Substitutions in a nanobody against an archaeal cupin

The target was a Cupin 2 conserved barrel domain protein from Archaea: MEVVRFNEMEEFNTPEGIMKPLFVSEKIAVIYLKIPAGLKVEPHSHPRDGAMIVTKGRVKLNDVELKAYDFAYISANFEVGMECEEKAEAILISVNPGYKSLDELKSILRRFEK

The starting nanobody, numbered sequentially along its chain, was: QVQLQQSGGGLVQAGGSLRLSCAASGRTSDIYGMGWFRQAPGKEREFVGGISWRSGSTTYADSVRGRFTISRDDAKATVYLQMNSLKPEDTAVYYCATRILDPEYNLFVLLGIWGQGTQVTVSS

A model of the two together, with the target as the first chain:
Amino acid sequence: MEVVRFNEMEEFNTPEGIMKPLFVSEKIAVIYLKIPAGLKVEPHSHPRDGAMIVTKGRVKLNDVELKAYDFAYISANFEVGMECEEKAEAILISVNPGYKSLDELKSILRRFEK
Amino acid sequence: QVQLQQSGGGLVQAGGSLRLSCAASGRTSDIYGMGWFRQAPGKEREFVGGISWRSGSTTYADSVRGRFTISRDDAKATVYLQMNSLKPEDTAVYYCATRILDPEYNLFVLLGIWGQGTQVTVSS
Repeated sequence: MEVVRFNEMEEFNTPEGIMKPLFVSEKIAVIYLKIPAGLKVEPHSHPRDGAMIVTKGRVKLNDVELKAYDFAYISANFEVGMECEEKAEAILISVNPGYKSLDELKSILRRFEK
Repeated sequence: QVQLQQSGGGLVQAGGSLRLSCAASGRTSDIYGMGWFRQAPGKEREFVGGISWRSGSTTYADSVRGRFTISRDDAKATVYLQMNSLKPEDTAVYYCATRILDPEYNLFVLLGIWGQGTQVTVSS
């Protein structure tokens, strides 16, 4: 059993909001996302499955609004965009993420952070 | 790789206007969109507005809606932020950012490249 303390985890600025990586294994990555009001992410796809659970506020994926605790599973290669009118928070789950450790994910994010 | 070079910015009085530019160079065919963010001292970086590369559609944060306009020049791979009716609360470092698909990383967010930042200061 591995426990992560949310308030101890490092935050990273990204073009899609503030990311806080929580957990990484070969099977999954779990990432907290704080989404700024007005954010719009263009439709795009990813080569692997993933999921989102909204924890606060509302997020629109394509034409579907998710409110707190709504869950979306997104199959590989499915084209999805995101819109967020008010500030929101979510947990992202990346299935078979292609990076193997929390340190590797943080290294990737740090390369792109300003 | 993609690189972003920002220009514009500076000091302006309240009610004035500025235009920021963000020019992309390098491997620009991977860009899915571009956005503008700002960060005041001691504050979180906040979204200002963005433009879809595919459709050209724009979105704006409520605090700037009606005052700021985003446009693009596809031939120059450049995005502009026209800021009108500036207020002291618009004072911040402004960053442009692009979104790049990286098929080896499954983050559910596009990885992004940030511009270097440009200071906008609005005096009362």

All structures were generated by a model, and all effects on binding were predicted from them rather than measured.

1. The first trial was A97W/E104Y, in CDR3. Ala97 rested against the target's Pro15, while Glu104 grazed its Arg48 and Gly98. The variant was predicted to bind more weakly than its parent, the starting nanobody, and was dropped. Trp97 still met only Pro15, and Tyr104 only brushed Gly98, so the added bulk apparently found nothing new to hold.

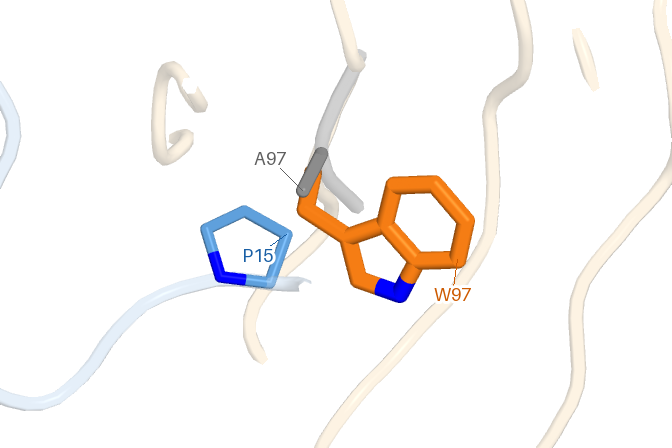
A97W beside target Pro15, with the old side chain in gray, the new one in orange and the target in blue. Only one of the repeated predictions is pictured each time, with dashes for its possible hydrogen bonds; the text goes by what most predictions agree on, which may be fewer bonds.

2. S52T/E104K changed Ser52 in CDR2, which lay against target Glu42, and the loosely engaged Glu104. The pair pushed predicted binding upward, and the variant became the parent. Thr52 touched target Lys40 as well as Glu42, perhaps thanks to its extra methyl group. Lys104 made little contact, but the nearby Asn106 backbone gained a hydrogen bond to target Tyr99. Either substitution could have been responsible.

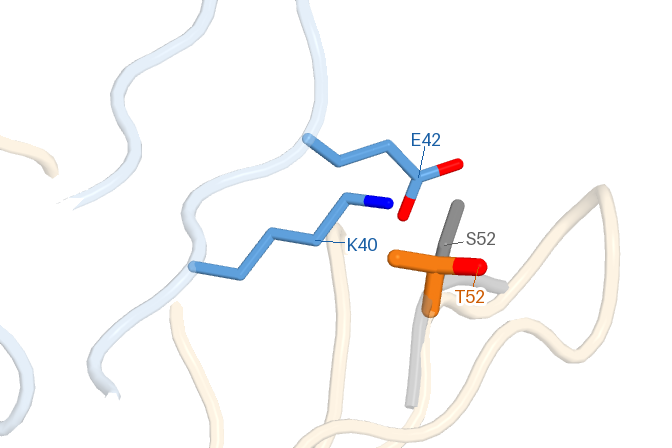
S52T with target Lys40 and Glu42.

3. In G33Y/L110M, Gly33 of CDR1 had scarcely reached target Glu42, and Leu110 of CDR3 had leaned on target His44. Computed binding was judged worse than that of the parent, which was kept. Tyr33 met target Leu39 and Met110 met target His46, while the binder's Tyr105 lost its contact with target Ile108. Rearranging CDR3 may have cost more than the new contacts returned.

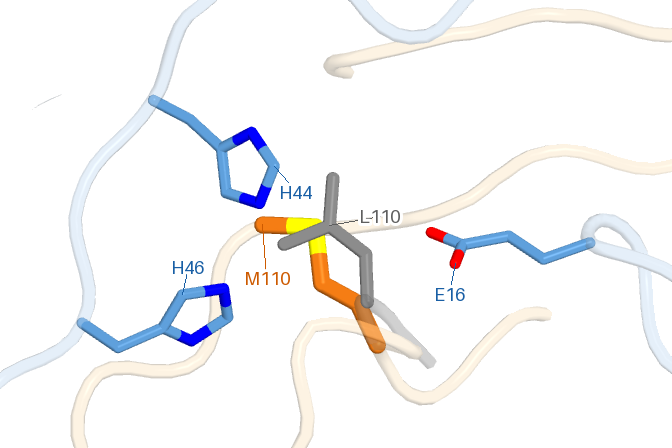
L110M with target Glu16, His44 and His46.

4. L107I/V109F altered two hydrophobic CDR3 residues: Leu107, against target Tyr99, and Val109, against target Glu16 and Met19. The variant was predicted to be about as effective a binder as the parent and was not adopted. Ile107 added target Leu105, and Phe109 exchanged Met19 for the target's Leu33, Met52, Met82 and Leu92. The contacts did not explain why this wider packing brought no gain.

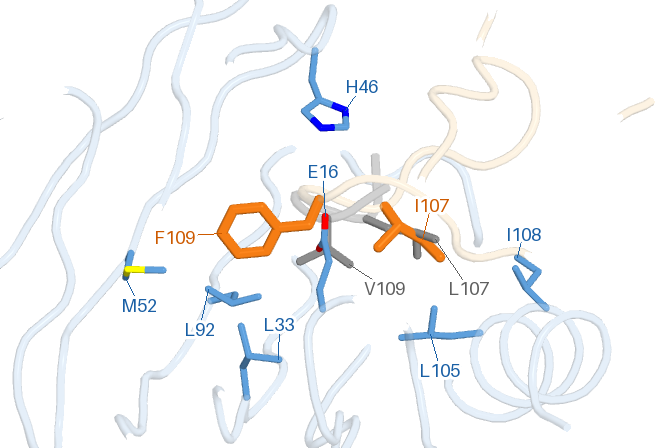
L107I/V109F with target Glu16, Leu33, Met52, Leu92 and Leu105.

5. S57Y/T59A was made in CDR2, where Ser57 hydrogen-bonded to target Lys40, and Thr59 touched that lysine and bonded to the backbone of target Gly38. The substitutions pushed predicted binding downward and were discarded. Tyr57 lay against Lys40 and Ala59 against Gly38, but both hydrogen bonds were gone. Losing these polar anchors together was a plausible cause.

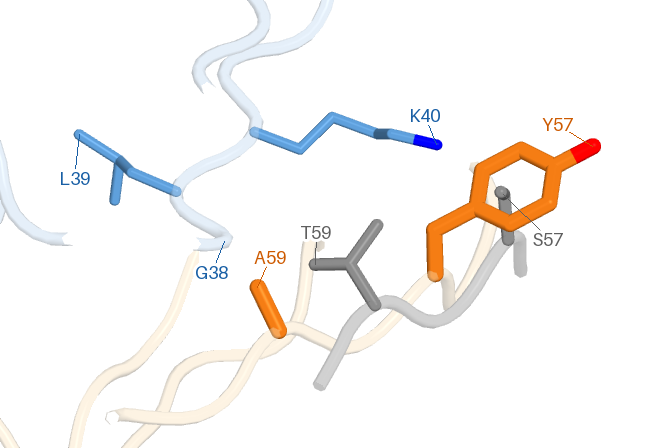
S57Y/T59A with target Gly38, Leu39 and Lys40.

6. G112D/I113F sat at the end of CDR3. Gly112 lightly touched the target's Pro15 and Phe112, and Ile113 packed against the same phenylalanine, part of a helix. Modelled binding was judged far worse, so the parent stayed. The variant could not be placed reliably on the target. A new charge and a larger ring may have crowded this corner, though there were no dependable contacts to confirm it.

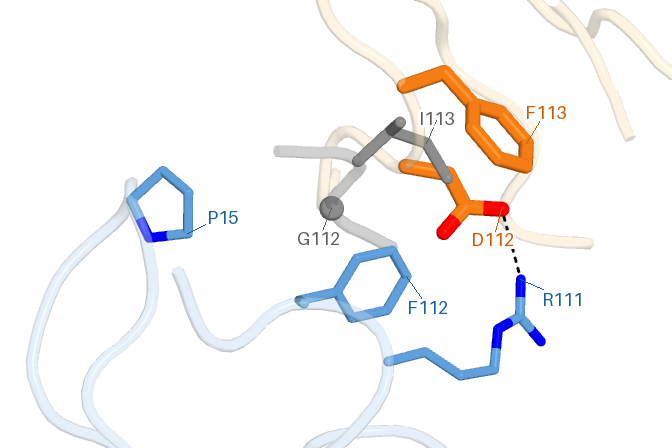
G112D/I113F with target Pro15, Arg111 and Phe112.

7. Next came R99Y/L110Y. Arg99 in CDR3 hydrogen-bonded to the target's Pro15 backbone and touched its Glu16 and Val41, while Leu110 lay on target His44. This variant was predicted to be a far weaker binder and was set aside. No trustworthy binding geometry emerged. Two rigid rings might have fitted poorly, and removing a positive charge beside Glu16 could also have hurt.

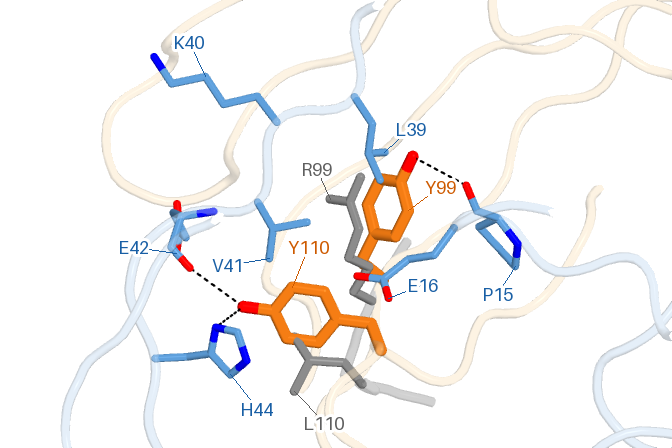
R99Y/L110Y with target Pro15, Glu16, Val41 and His44.

8. N106L/L107H changed the middle of CDR3. Asn106 made a web of hydrogen bonds, including to the backbone of target Asp49 and Val95, and Leu107 touched target Tyr99. Predicted binding moved downward, leaving the parent in place. Leu106 turned toward target Met19 and Ile31, while His107 bonded to target Arg48, Asp49 and Ser94. The binder's Arg54, Thr59 and Arg99 all lost hydrogen bonds, suggesting that the new arrangement disturbed the wider interface.

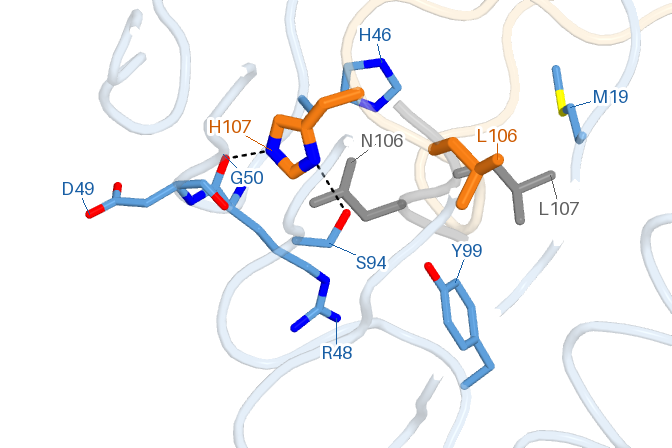
N106L/L107H with target Met19, Arg48, Asp49, Ser94 and Tyr99, the parent overlaid on the variant's pose.

9. F108T/L111Y replaced Phe108, which nestled among target Gly50, Ile74 and Leu92, and Leu111, which touched target Phe112. Against the parent, computed binding was judged far worse, and the pair was dropped. The complex had no reliable structure. Small, polar threonine probably could not fill the phenylalanine's hydrophobic site, although Tyr111 may have contributed too.

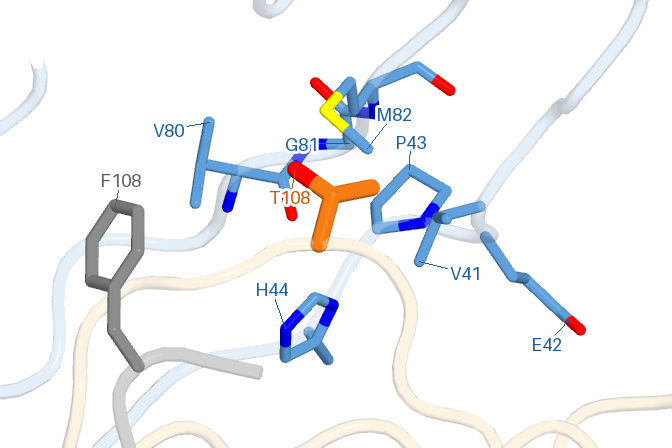
F108T laid onto the parent's pose, with target Val41, His44, Val80 and Met82.

10. In R54P/Y105W, the backbone of Arg54 in CDR2 had bonded to target Glu42, and Tyr105 in CDR3 had touched target Gly98, Tyr99 and Ile108. The variant was expected to bind more weakly and was not kept. The nanobody shifted, with Pro54 making no lasting contact and neighboring Trp53 also losing its bond to Glu42. Trp105 retained Tyr99 and Ile108. Proline has no backbone NH and restricts loop shape, which may have loosened CDR2.

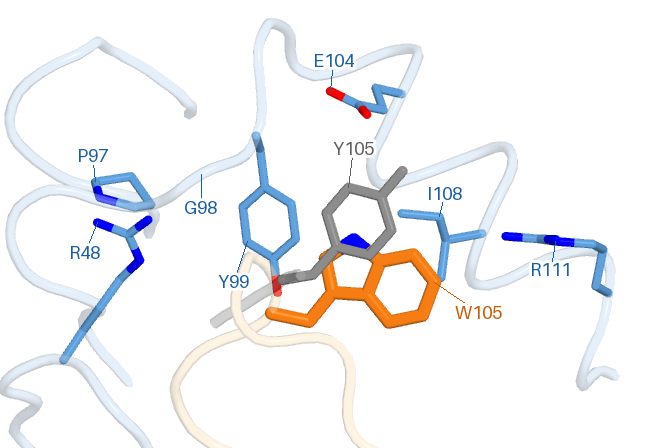
Y105W with target Gly98, Tyr99 and Ile108.

11. Y105G/L110M removed that same tyrosine from beside target Tyr99 and Ile108 and replaced the leucine on target His44. Together they pushed predicted binding upward, giving a new parent. Gly105 only skimmed target His46, Pro47 and Arg48, but Met110 now lay among target Thr14, Glu16, Met19 and Leu33. The binder's Ile100 reached target Phe112, and its Asp102 bonded to target Tyr99. Glycine's flexibility may have let CDR3 settle differently, seating methionine in a partly hydrophobic site it had missed in trial 3.

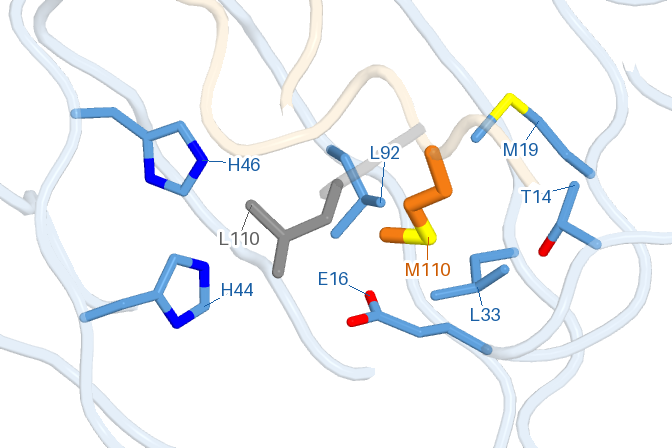
L110M with target Thr14, Glu16, Met19, Leu33 and His44.

12. Y32Q/N106Q changed Tyr32 in CDR1, which brushed target Glu42 and His44, and Asn106, which bonded to the target's Ser94 and Pro97 backbone. Modelled binding was judged worse, and the parent stood. Gln32 remained peripheral, while Gln106 bonded to the backbone of target Gly98 instead. The binder's Arg99 also lost a salt bridge to target Glu16. The longer amide may have nudged CDR3 out of position.

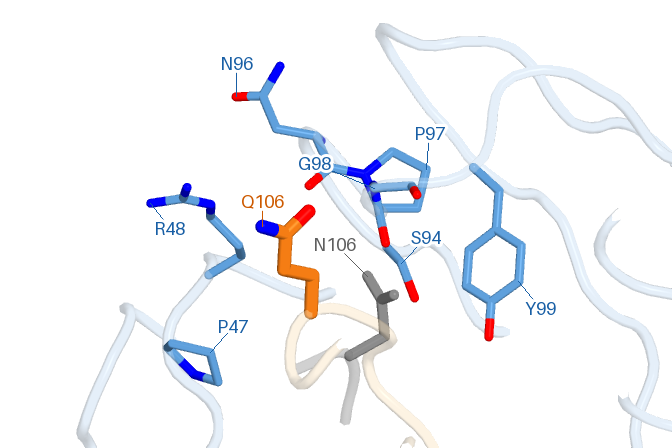
N106Q with target Arg48, Ser94, Pro97 and Gly98.

13. G105W/M110H revisited the lightly engaged Gly105 and the methionine beside target Met19 and Leu33. The variant was predicted to be a weaker binder than the parent and was discarded. Trp105 packed against target Tyr99 and Ile108, and His110 bonded to target Glu16 and touched His44, leaving Met19 and Leu33 behind. These contacts resembled those before trial 11, so the pair seemed to undo that rearrangement.

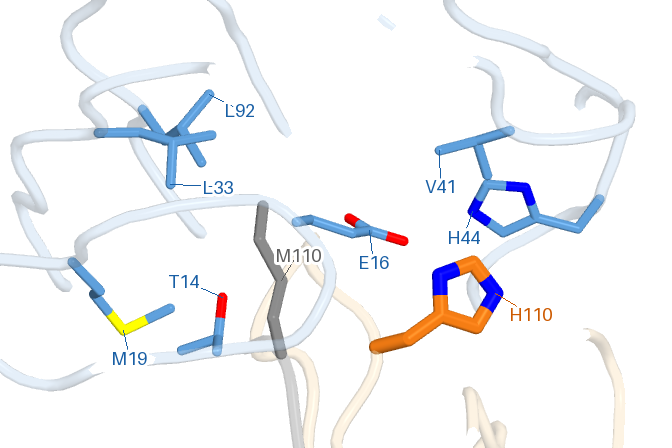
M110H with target Glu16, Met19, Leu33 and His44.

14. N106L/F108Y replaced the asparagine bonded to target Ser94 and Pro97, along with the phenylalanine among target Gly50, Ala51, Met52 and Leu92. Predicted binding basically went nowhere, so the parent remained. Leu106 packed against target Pro47, Arg48 and Pro97, while Tyr108 hydrogen-bonded to the target's Ser94 and Arg48 backbone. Bonds gained at one position may have offset those lost at the other.

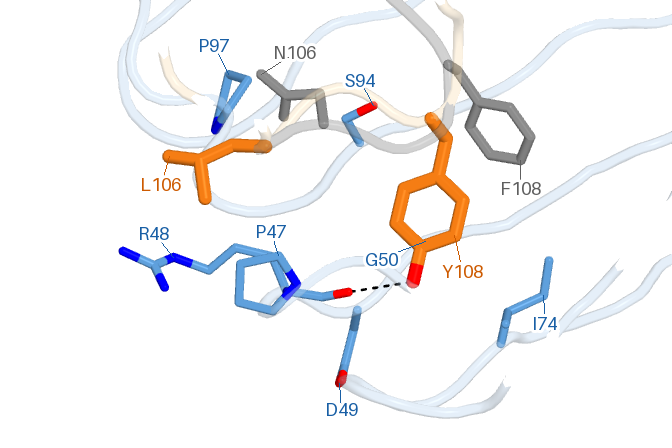
N106L/F108Y with target Pro47, Arg48, Gly50, Ser94 and Pro97.

15. In L111R/G112T, Leu111 had covered the target's helical patch of Ile108, Leu109 and Phe112, and Gly112 had grazed target Pro15 and Phe112. Computed binding was judged far worse, and the variant was dropped. The nanobody moved, Arg111 kept only Ile108, and Thr112 found no stable partner. Framework Phe37 also came off Pro15. A charge probably suited the greasy patch poorly, and threonine may not have fitted where glycine had.

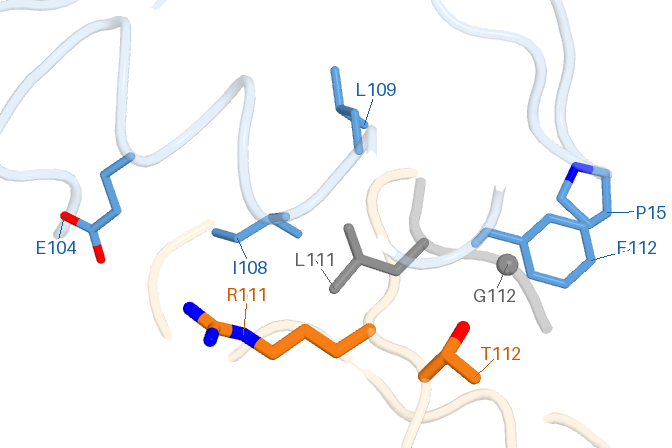
L111R/G112T with target Pro15, Ile108, Leu109 and Phe112.

16. G33Y/S57A changed Gly33, now without a consistent target contact, and Ser57, which bonded to target Lys40. The variant was predicted to be a stronger binder and became the parent. Tyr33 packed against the target's Pro15, Glu16, Leu39 and Val41 and hydrogen-bonded to the Pro15 backbone, while Ala57 hardly reached Lys40. The new packing plausibly outweighed the lost serine bond, though neither substitution was tested alone. In trial 3, Tyr33 had met only Leu39, so its fit seemed to depend on the surrounding loops.

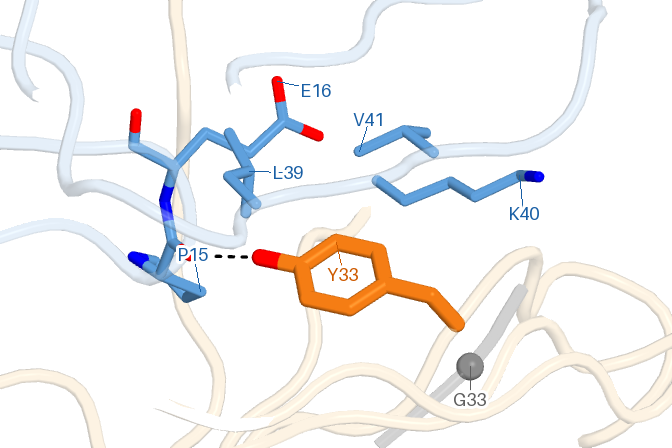
G33Y with target Pro15, Glu16, Leu39 and Val41.

17. M110F/L111M exchanged the methionine beside target Met19 and Leu33 and the leucine on the target's helical patch. This pushed predicted binding sharply downward, and the parent was retained. Met111 kept the helix contacts, but Phe110 left Met19 and Leu33 for target Val41 and His44, and the binder's Tyr33 lost its hold on target Pro15. The rigid ring probably could not follow methionine into its site and may have displaced Tyr33.

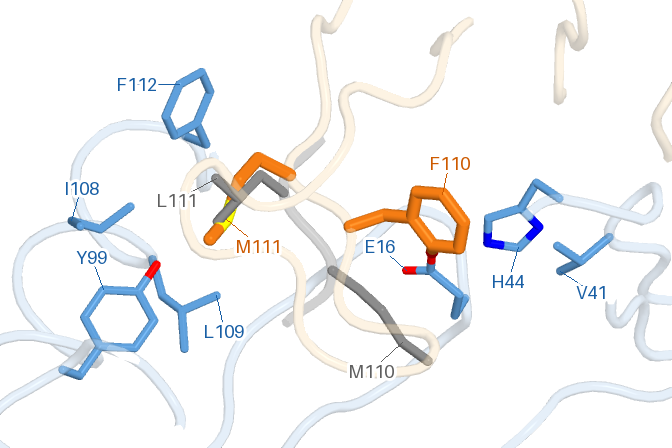
M110F/L111M with target Glu16, Val41, His44, Ile108, Leu109 and Phe112.

The best design came from trial 16 and carried G33Y/S52T/S57A/E104K/Y105G/L110M. It was predicted to bind far better than the starting nanobody, with a confidently modelled interface.

Its sequence was: QVQLQQSGGGLVQAGGSLRLSCAASGRTSDIYYMGWFRQAPGKEREFVGGITWRSGATTYADSVRGRFTISRDDAKATVYLQMNSLKPEDTAVYYCATRILDPKGNLFVMLGIWGQGTQVTVSS

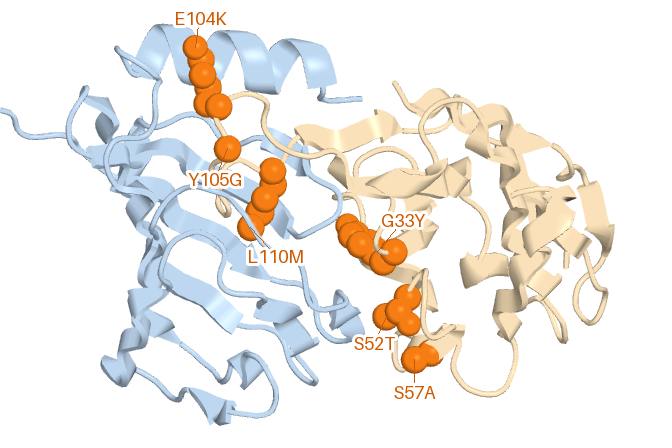
The final complex, with the target in pale blue, the nanobody in pale orange and the side chains that differ from the start as orange spheres.

Overall, the predictions favored a hydrophobic stretch of CDR3. It had an aromatic ring at 108 near target Gly50, a flexible methionine at 110 reaching target Met19 and Leu33, and leucine at 111 on the target helix. Glycine at 105 appeared to support this arrangement, in which the binder's Tyr33 could bridge target Pro15 and Val41. Context mattered, since G33Y/L110M lowered predicted binding while Tyr105 and Ser57 were present, yet both substitutions ended up in the best design.

Around that core, the predictions favored polar anchors: Arg99 paired with target Glu16, the CDR2 backbone bonded to target Glu42, and Thr59 bonded to target Gly38. Asparagine suited position 106, although leucine was tolerated alongside Tyr108. The framework added aromatic packing, with Phe37 and Trp114 on target Pro15 and Phe47 on target Leu39.

The binder changes to avoid, each seen only as part of a pair, were rings at 110, tryptophan at 105, proline at 54, a small polar residue at 108, and replacements for Leu111 or Gly112.